Designing a nanobody against a Lactobacillus integrase

The target is a DDE-type integrase/transposase/recombinase from Lactobacillus, possibly a single domain of it: VGKVADNLLQQHFDEERPYHVLHTDITEYALTNGKKVYISPVADEASLEIPACTASYSPDMELVLGMLDELETKLPAYSHPVIHSDQGSQYQSPTYQARLKEMELVQSMS

The starting nanobody, numbered sequentially along its chain, is: QVQLQESGGGLVQPGGSLRLSCAASGTVNLNFLMGWYRQAPGKERELVASIISNIPPIYAESVEGRFTISRDNVKNTLYLQMNSLKPEDTAMYYCRDLFFGSWGQGTQVTVSS

Folding the sequences together gives this model.
Amino acid sequence: VGKVADNLLQQHFDEERPYHVLHTDITEYALTNGKKVYISPVADEASLEIPACTASYSPDMELVLGMLDELETKLPAYSHPVIHSDQGSQYQSPTYQARLKEMELVQSMS
Amino acid sequence: QVQLQESGGGLVQPGGSLRLSCAASGTVNLNFLMGWYRQAPGKERELVASIISNIPPIYAESVEGRFTISRDNVKNTLYLQMNSLKPEDTAMYYCRDLFFGSWGQGTQVTVSS
Repeated sequence: VGKVADNLLQQHFDEERPYHVLHTDITEYALTNGKKVYISPVADEASLEIPACTASYSPDMELVLGMLDELETKLPAYSHPVIHSDQGSQYQSPTYQARLKEMELVQSMS
Repeated sequence: QVQLQESGGGLVQPGGSLRLSCAASGTVNLNFLMGWYRQAPGKERELVASIISNIPPIYAESVEGRFTISRDNVKNTLYLQMNSLKPEDTAMYYCRDLFFGSWGQGTQVTVSS
């Protein structure tokens, strides 16, 4: 059971300030041995920097929570960016949303 | 805005070694999502090795044990150490940014018998 957050980017901002708007997604890559790797990057819209990126053989909560743990070590002091994603089940999870609140990030979904 | 430039290719005898470098510029961060690919004449481009964040490097079966992918986060440079080279390793080798999908221009490796 999850909650869908508002789409805070409907205003079509072209954000130029670093660490104000972040984008995250889960991407999969097929390996030559038939297995898949799931990747959870988070990118800064302004700089196109990727401050955090985790990988796993399973698209589970640890994938996205690990990405948030890495992100926390990279955020500038007193930063409260919007983090935007699709409506994937991981992002609707109460655990994910509680972690965002703890980090003082503002959630946005498409 | 990721710009990739490969170097280190050349002609080498079977059993020899080469080290390829891929210099990345632009807005490349310390969490590289990078890979090496190769394309032999008349064949499709194939993945050789990749570095993906926190998992062990991934290698194509044909090169496992002989090739080693690594990166230098200070220099934003990706490396491919190629040992025990065989004629079938002859190909144009490309560096690729897996997140943005950018390719380098390639560096030729020729292993001549």

Every structure and binding effect described here is a prediction, and nothing has been measured.

We begin with p.Asn54Leu in the nanobody's CDR2, which ranks lower than the parent sequence, for now the starting design. Neither settles reliably on the target, so contacts cannot tell us why leucine fares worse than the polar asparagine.

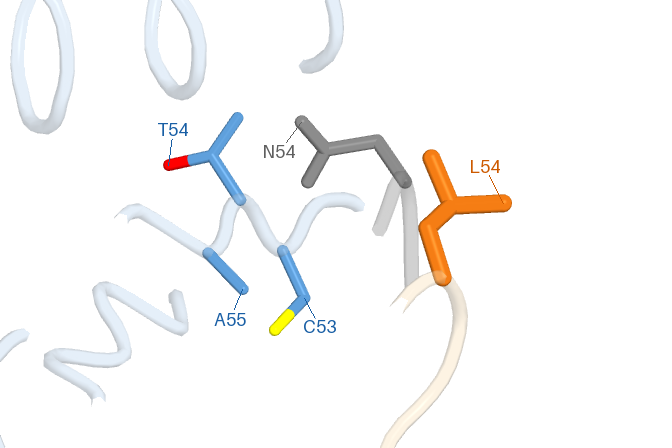
The p.Asn54Leu mutation near target Cys53, Thr54 and Ala55, with the old side chain gray, the new one orange and target residues blue. These views use one predicted model apiece and draw its polar contacts as dashes; the text goes by what most predictions agree on, which may be fewer bonds.

Next is p.Phe32Ile in CDR1, which scores level with the parent. Exchanging a ring for a branched hydrocarbon leaves the placement uncertain, and the parent stays.

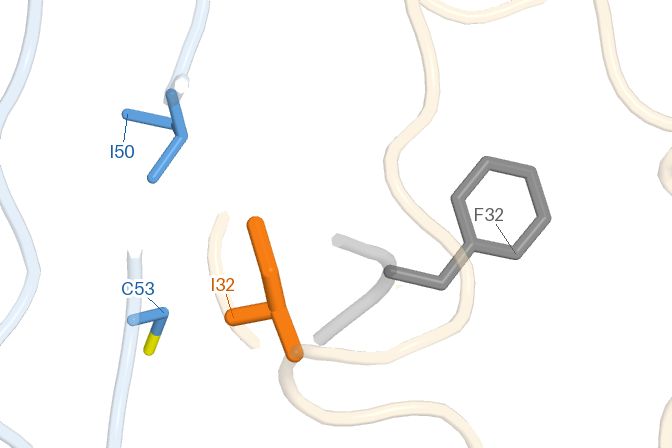
The p.Phe32Ile mutation with target Ile50 and Cys53.

Now take p.Ile52Thr, p.Ile55Leu and p.Ile58Asp, all in CDR2. This mutant ranks far higher and becomes the parent sequence. A defined interface appears: the binder's Thr52 rests against target Ala55, and its Leu55 lies along target Ala55, Ser56 and Tyr57. Its Asp58 meets target Leu31 and Thr32, hydrogen-bonds to that threonine's backbone and side chain, and forms a salt bridge with target Lys35. Isoleucine could make none of those polar bonds, though the three mutations share the credit.

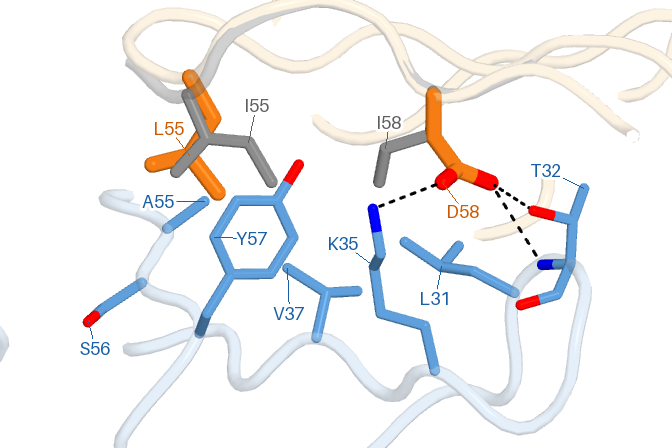
The p.Ile58Asp and p.Ile55Leu mutations with target Leu31, Thr32, Lys35 and Ala55 to Tyr57, the old binder overlaid on the new pose.

Combining p.Leu55Gln with p.Asp58Ile is predicted to weaken binding greatly. The nanobody no longer docks convincingly, perhaps because glutamine makes a hydrophobic contact polar while isoleucine removes the charge facing target Lys35.

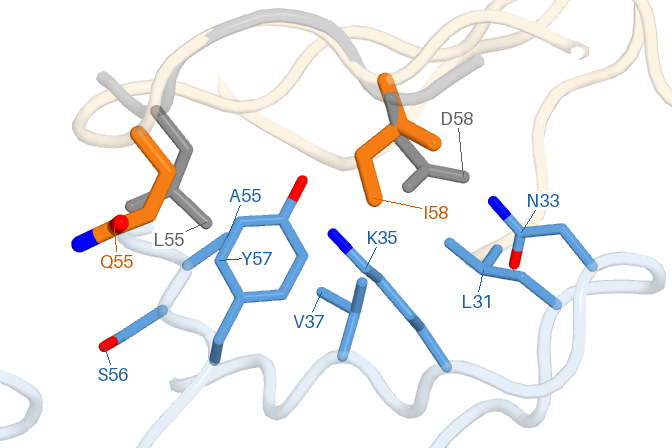
The p.Leu55Gln and p.Asp58Ile mutations with target Leu31, Lys35 and Ala55 to Tyr57.

In CDR1, p.Val28Gly scores below the parent. Neither residue keeps contact with the target, although binder Glu61 loses touch with target Asn33. Glycine may loosen the loop, but the contacts offer no direct explanation.

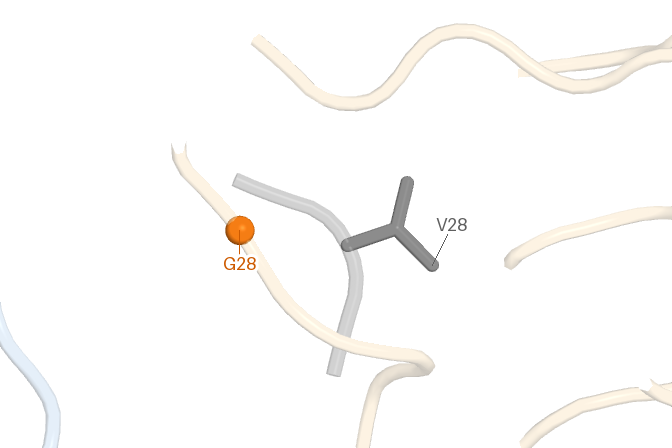
The p.Val28Gly mutation, with the old binder overlaid on the new pose and no target residue close enough to draw.

With p.Leu33Pro in CDR1, p.Asp58Lys in CDR2 and p.Phe100Ser in CDR3, the nanobody is far less likely to bind, by the model. Its placement becomes unreliable. In the parent, Leu33 leans on target Tyr29 and Phe100 grazes target Ile50. Proline could distort the backbone, serine gives up hydrophobic surface, and lysine would bring a like charge to target Lys35.

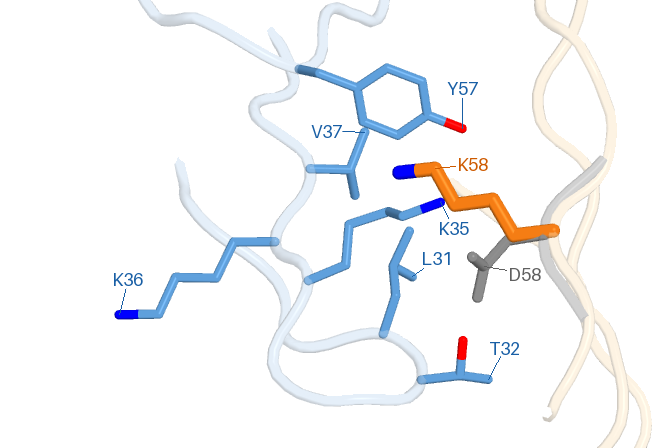
The p.Asp58Lys mutation with target Leu31, Thr32 and Lys35, the mutant overlaid on the parent's pose.

The pair p.Leu55Tyr and, in CDR3, p.Leu98Tyr ranks far lower. Tyr55 keeps the leucine's partners, and Tyr98 turns a glancing contact with target Tyr29 into packing and a backbone hydrogen bond. Yet binder Phe32, Glu61 and Phe99 lose target Ile50, Asn33 and Ile39, respectively. The added bulk may improve one spot while unseating others.

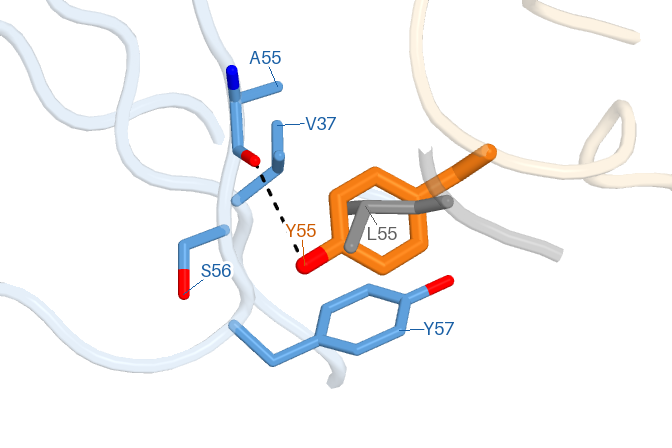
The p.Leu55Tyr mutation with target Val37, Ala55, Ser56 and Tyr57.

Back in CDR1, p.Leu30Arg leaves predicted binding about unchanged. Leucine has no lasting partner, whereas arginine reaches target Ile50 and hydrogen-bonds to the backbone of target Leu48. Extra contacts need not mean a better design, and we keep the parent.

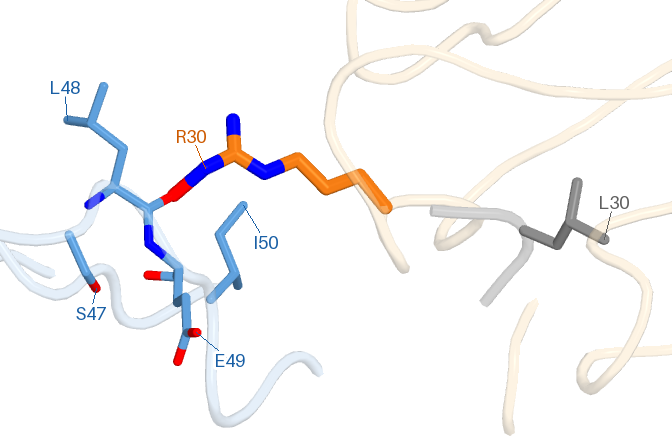
The p.Leu30Arg mutation with target Ser47 to Ile50, the old binder overlaid on the new pose.

A mutant carrying p.Ser50Thr and p.Ser53Asn in CDR2 and p.Phe99Tyr in CDR3 also ranks alongside the parent. Thr50, like the serine, only brushes target Leu31. Asn53 exchanges a faint contact with target Cys53 for a hydrogen bond to target Glu70. Tyr99 retains target Pro41 and Ile50 but loses Ile39 and Cys53, while binder Leu33 and Leu98 gain target Ile39 and Tyr29, respectively. These shifts may cancel, and none is carried forward.

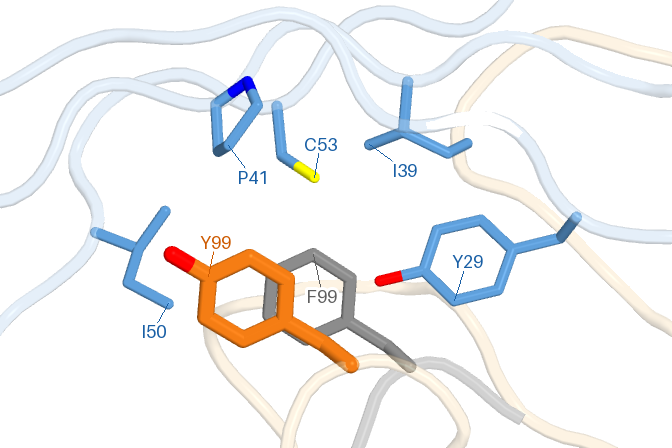
The p.Phe99Tyr mutation with target Tyr29, Ile39, Pro41, Ile50 and Cys53.

We return to p.Phe32Ile, which this time scores above the parent and replaces it. Isoleucine meets target Ile50 and Cys53 just as phenylalanine does, and binder Phe99 gains contact with target Tyr29. The smaller side chain may let CDR3 settle, a benefit that presumably needs a docked interface, since the same mutation was neutral earlier.

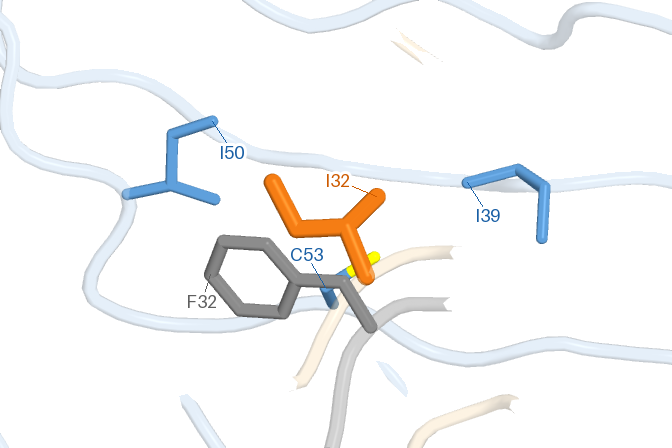
The p.Phe32Ile mutation with target Ile39, Ile50 and Cys53.

Together, p.Asn54Gly, p.Tyr59His and p.Phe99Thr score far below this parent. Gly54 gives up the asparagine's packing and hydrogen bond to target Ala55, while His59, in CDR2, preserves the backbone bond to target Thr32. Thr99 loses the ring's whole footprint on target Tyr29, Ile39, Pro41 and Ile50, including a backbone bond to Tyr29. Other contacts shift too, but uncovering that hydrophobic patch is plausibly costly.

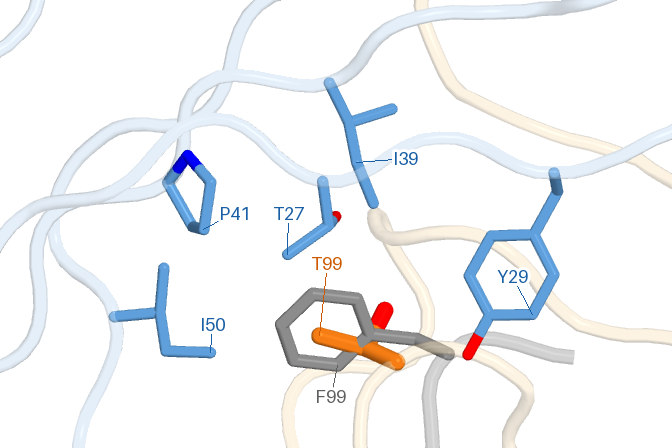
The p.Phe99Thr mutation with target Tyr29, Ile39, Pro41 and Ile50.

The CDR2 combination p.Asn54Tyr, p.Pro56Met and p.Asp58Trp is predicted to weaken binding sharply. No dependable pose remains. Pro56 only skims target Tyr57 but may shape the loop, and bulky rings replace the polar groups that bond to target Ala55, Thr32 and Lys35.

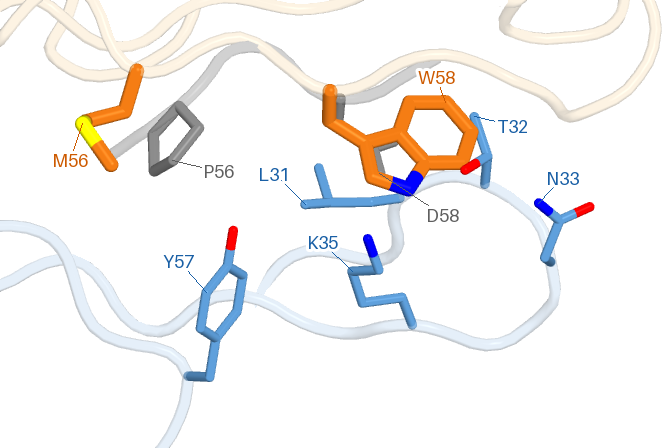
The p.Asp58Trp and p.Pro56Met mutations with target Thr32, Lys35 and Tyr57, the mutant overlaid on the parent's pose.

On its own, the reversion p.Thr52Ile ranks far lower. The side chain moves from target Ala55 to Tyr29. Despite some new contacts nearby, binder Asp58 loses its salt bridge, framework Leu47 leaves target Leu31, and Asn54 stops packing against target Ala55. A larger, less polar residue here seems to displace the loop, which suggests that Thr52 contributed to the earlier gain.

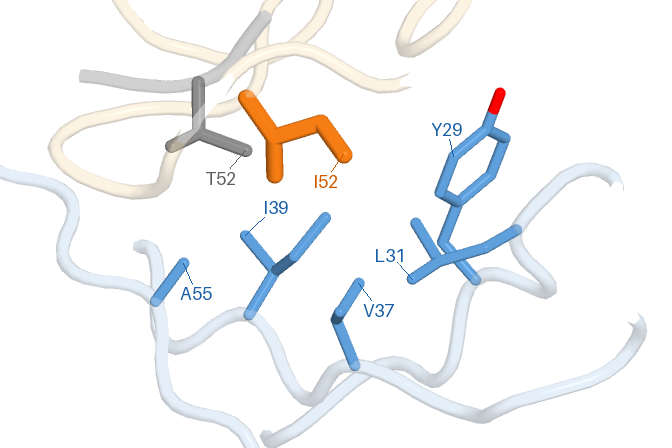
The p.Thr52Ile mutation with target Tyr29, Leu31, Val37, Ile39 and Ala55.

By the model, a mutant with p.Leu55Tyr, p.Asp58Thr and p.Tyr59Phe is much less likely to bind. It finds no convincing position on the target. Threonine cannot form the salt bridge to target Lys35, and Tyr55 again adds bulk. Phe59 could in principle keep its backbone bond, but we cannot separate the three effects.

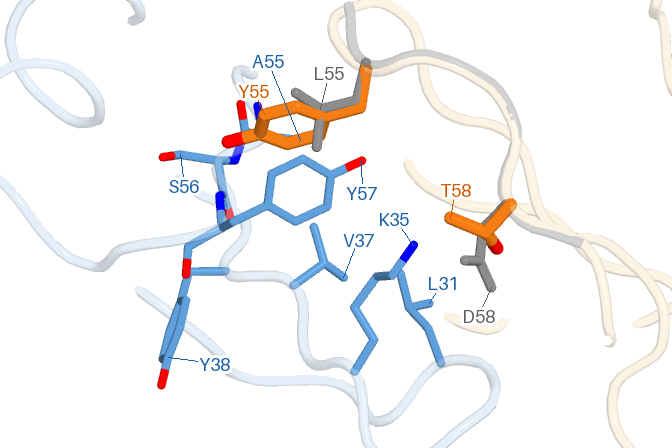
The p.Leu55Tyr and p.Asp58Thr mutations with target Leu31, Lys35 and Ala55 to Tyr57.

Pairing p.Ser53Ile with p.Leu98Ile is predicted to strengthen binding, and this becomes the parent sequence. Ile53 trades a hydrogen bond to the backbone of target Cys53 for packing against that residue, and Ile98 sits against target Tyr29, which leucine only grazed. Binder Ile32 shifts from target Ile50 to Ile39, and Phe100 closes onto Ile50. Better hydrophobic fit apparently outweighs the loosening of binder Thr52 and Asn54 from target Ala55.

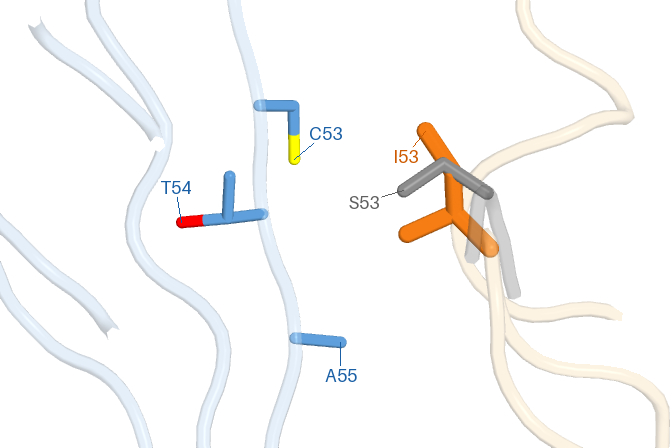
The p.Ser53Ile mutation with target Cys53, Thr54 and Ala55.

With p.Tyr59Arg and p.Phe99Ile, the design ranks lower. Arg59 keeps the backbone bond to target Thr32 and adds one to Asn33. Ile99 still reaches target Tyr29 and Ile39, but loses Pro41, Ile50 and the backbone bond to Tyr29. Binder Ile53 and Phe100 lose their partners as well. Being hydrophobic may not suffice at position 99 without a ring's reach.

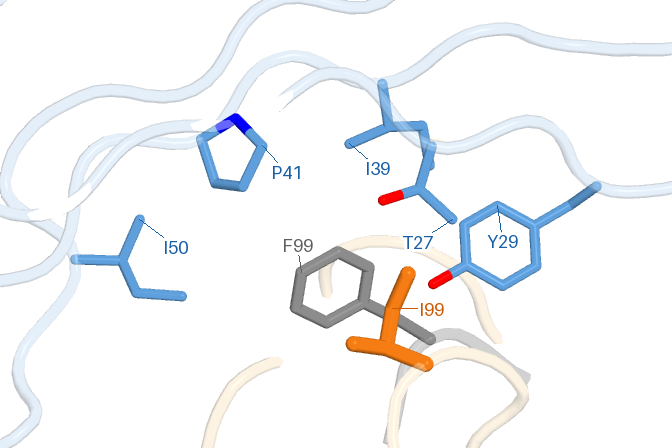
The p.Phe99Ile mutation with target Tyr29, Ile39, Pro41 and Ile50.

The set p.Thr52Met, p.Asp58Thr and p.Phe99Val scores far below the parent. Met52 presses against target Leu31 and Val37, where threonine made only light contact with Val37, Ile39 and Ala55. Thr58 loses the bonds to target Thr32 and Lys35, and Val99 retains only packing against target Tyr29. The polar anchor and the hydrophobic cover both appear to suffer.

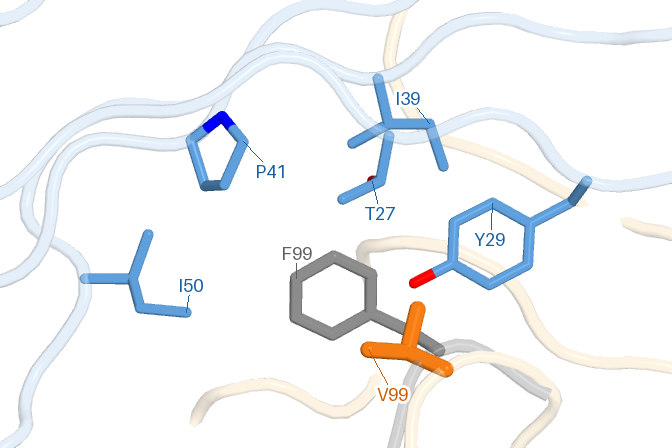
The p.Phe99Val mutation with target Tyr29, Ile39, Pro41 and Ile50.

The best design overall therefore carries p.Phe32Ile, p.Ile52Thr, p.Ser53Ile, p.Ile55Leu, p.Ile58Asp and p.Leu98Ile. It ranks far higher than the start and has a confidently predicted interface: QVQLQESGGGLVQPGGSLRLSCAASGTVNLNILMGWYRQAPGKERELVASITINLPPDYAESVEGRFTISRDNVKNTLYLQMNSLKPEDTAMYYCRDIFFGSWGQGTQVTVSS

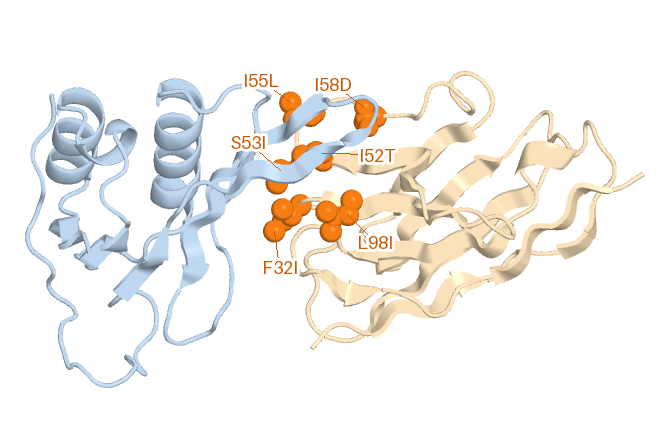
The final complex, with the target pale blue, the binder pale orange and side chains that differ from the start as orange spheres.

So what does this target want? At its Thr32 and Lys35, the predictions favor an aspartate at binder position 58, flanked by the backbone bond from Tyr59 and by framework Leu47 against target Leu31 and Thr32. Across target Tyr29, Ile39, Pro41 and Ile50, they favor an aromatic ring at binder position 99, supported by Leu33, Ile98 and Phe100. Isoleucines at binder positions 32 and 53 suit target Cys53, leucine at 55 suits target Ala55 to Tyr57, and position 52 does best with the compact threonine.

The predictions argue against isoleucine at binder position 52 and glycine at 28, each tested alone. They also disfavor replacing the binder's Asp58 or Leu55, or shrinking its Phe99, though that evidence comes only from combined mutations. Above all, avoid buying a new contact at the expense of the ones around it.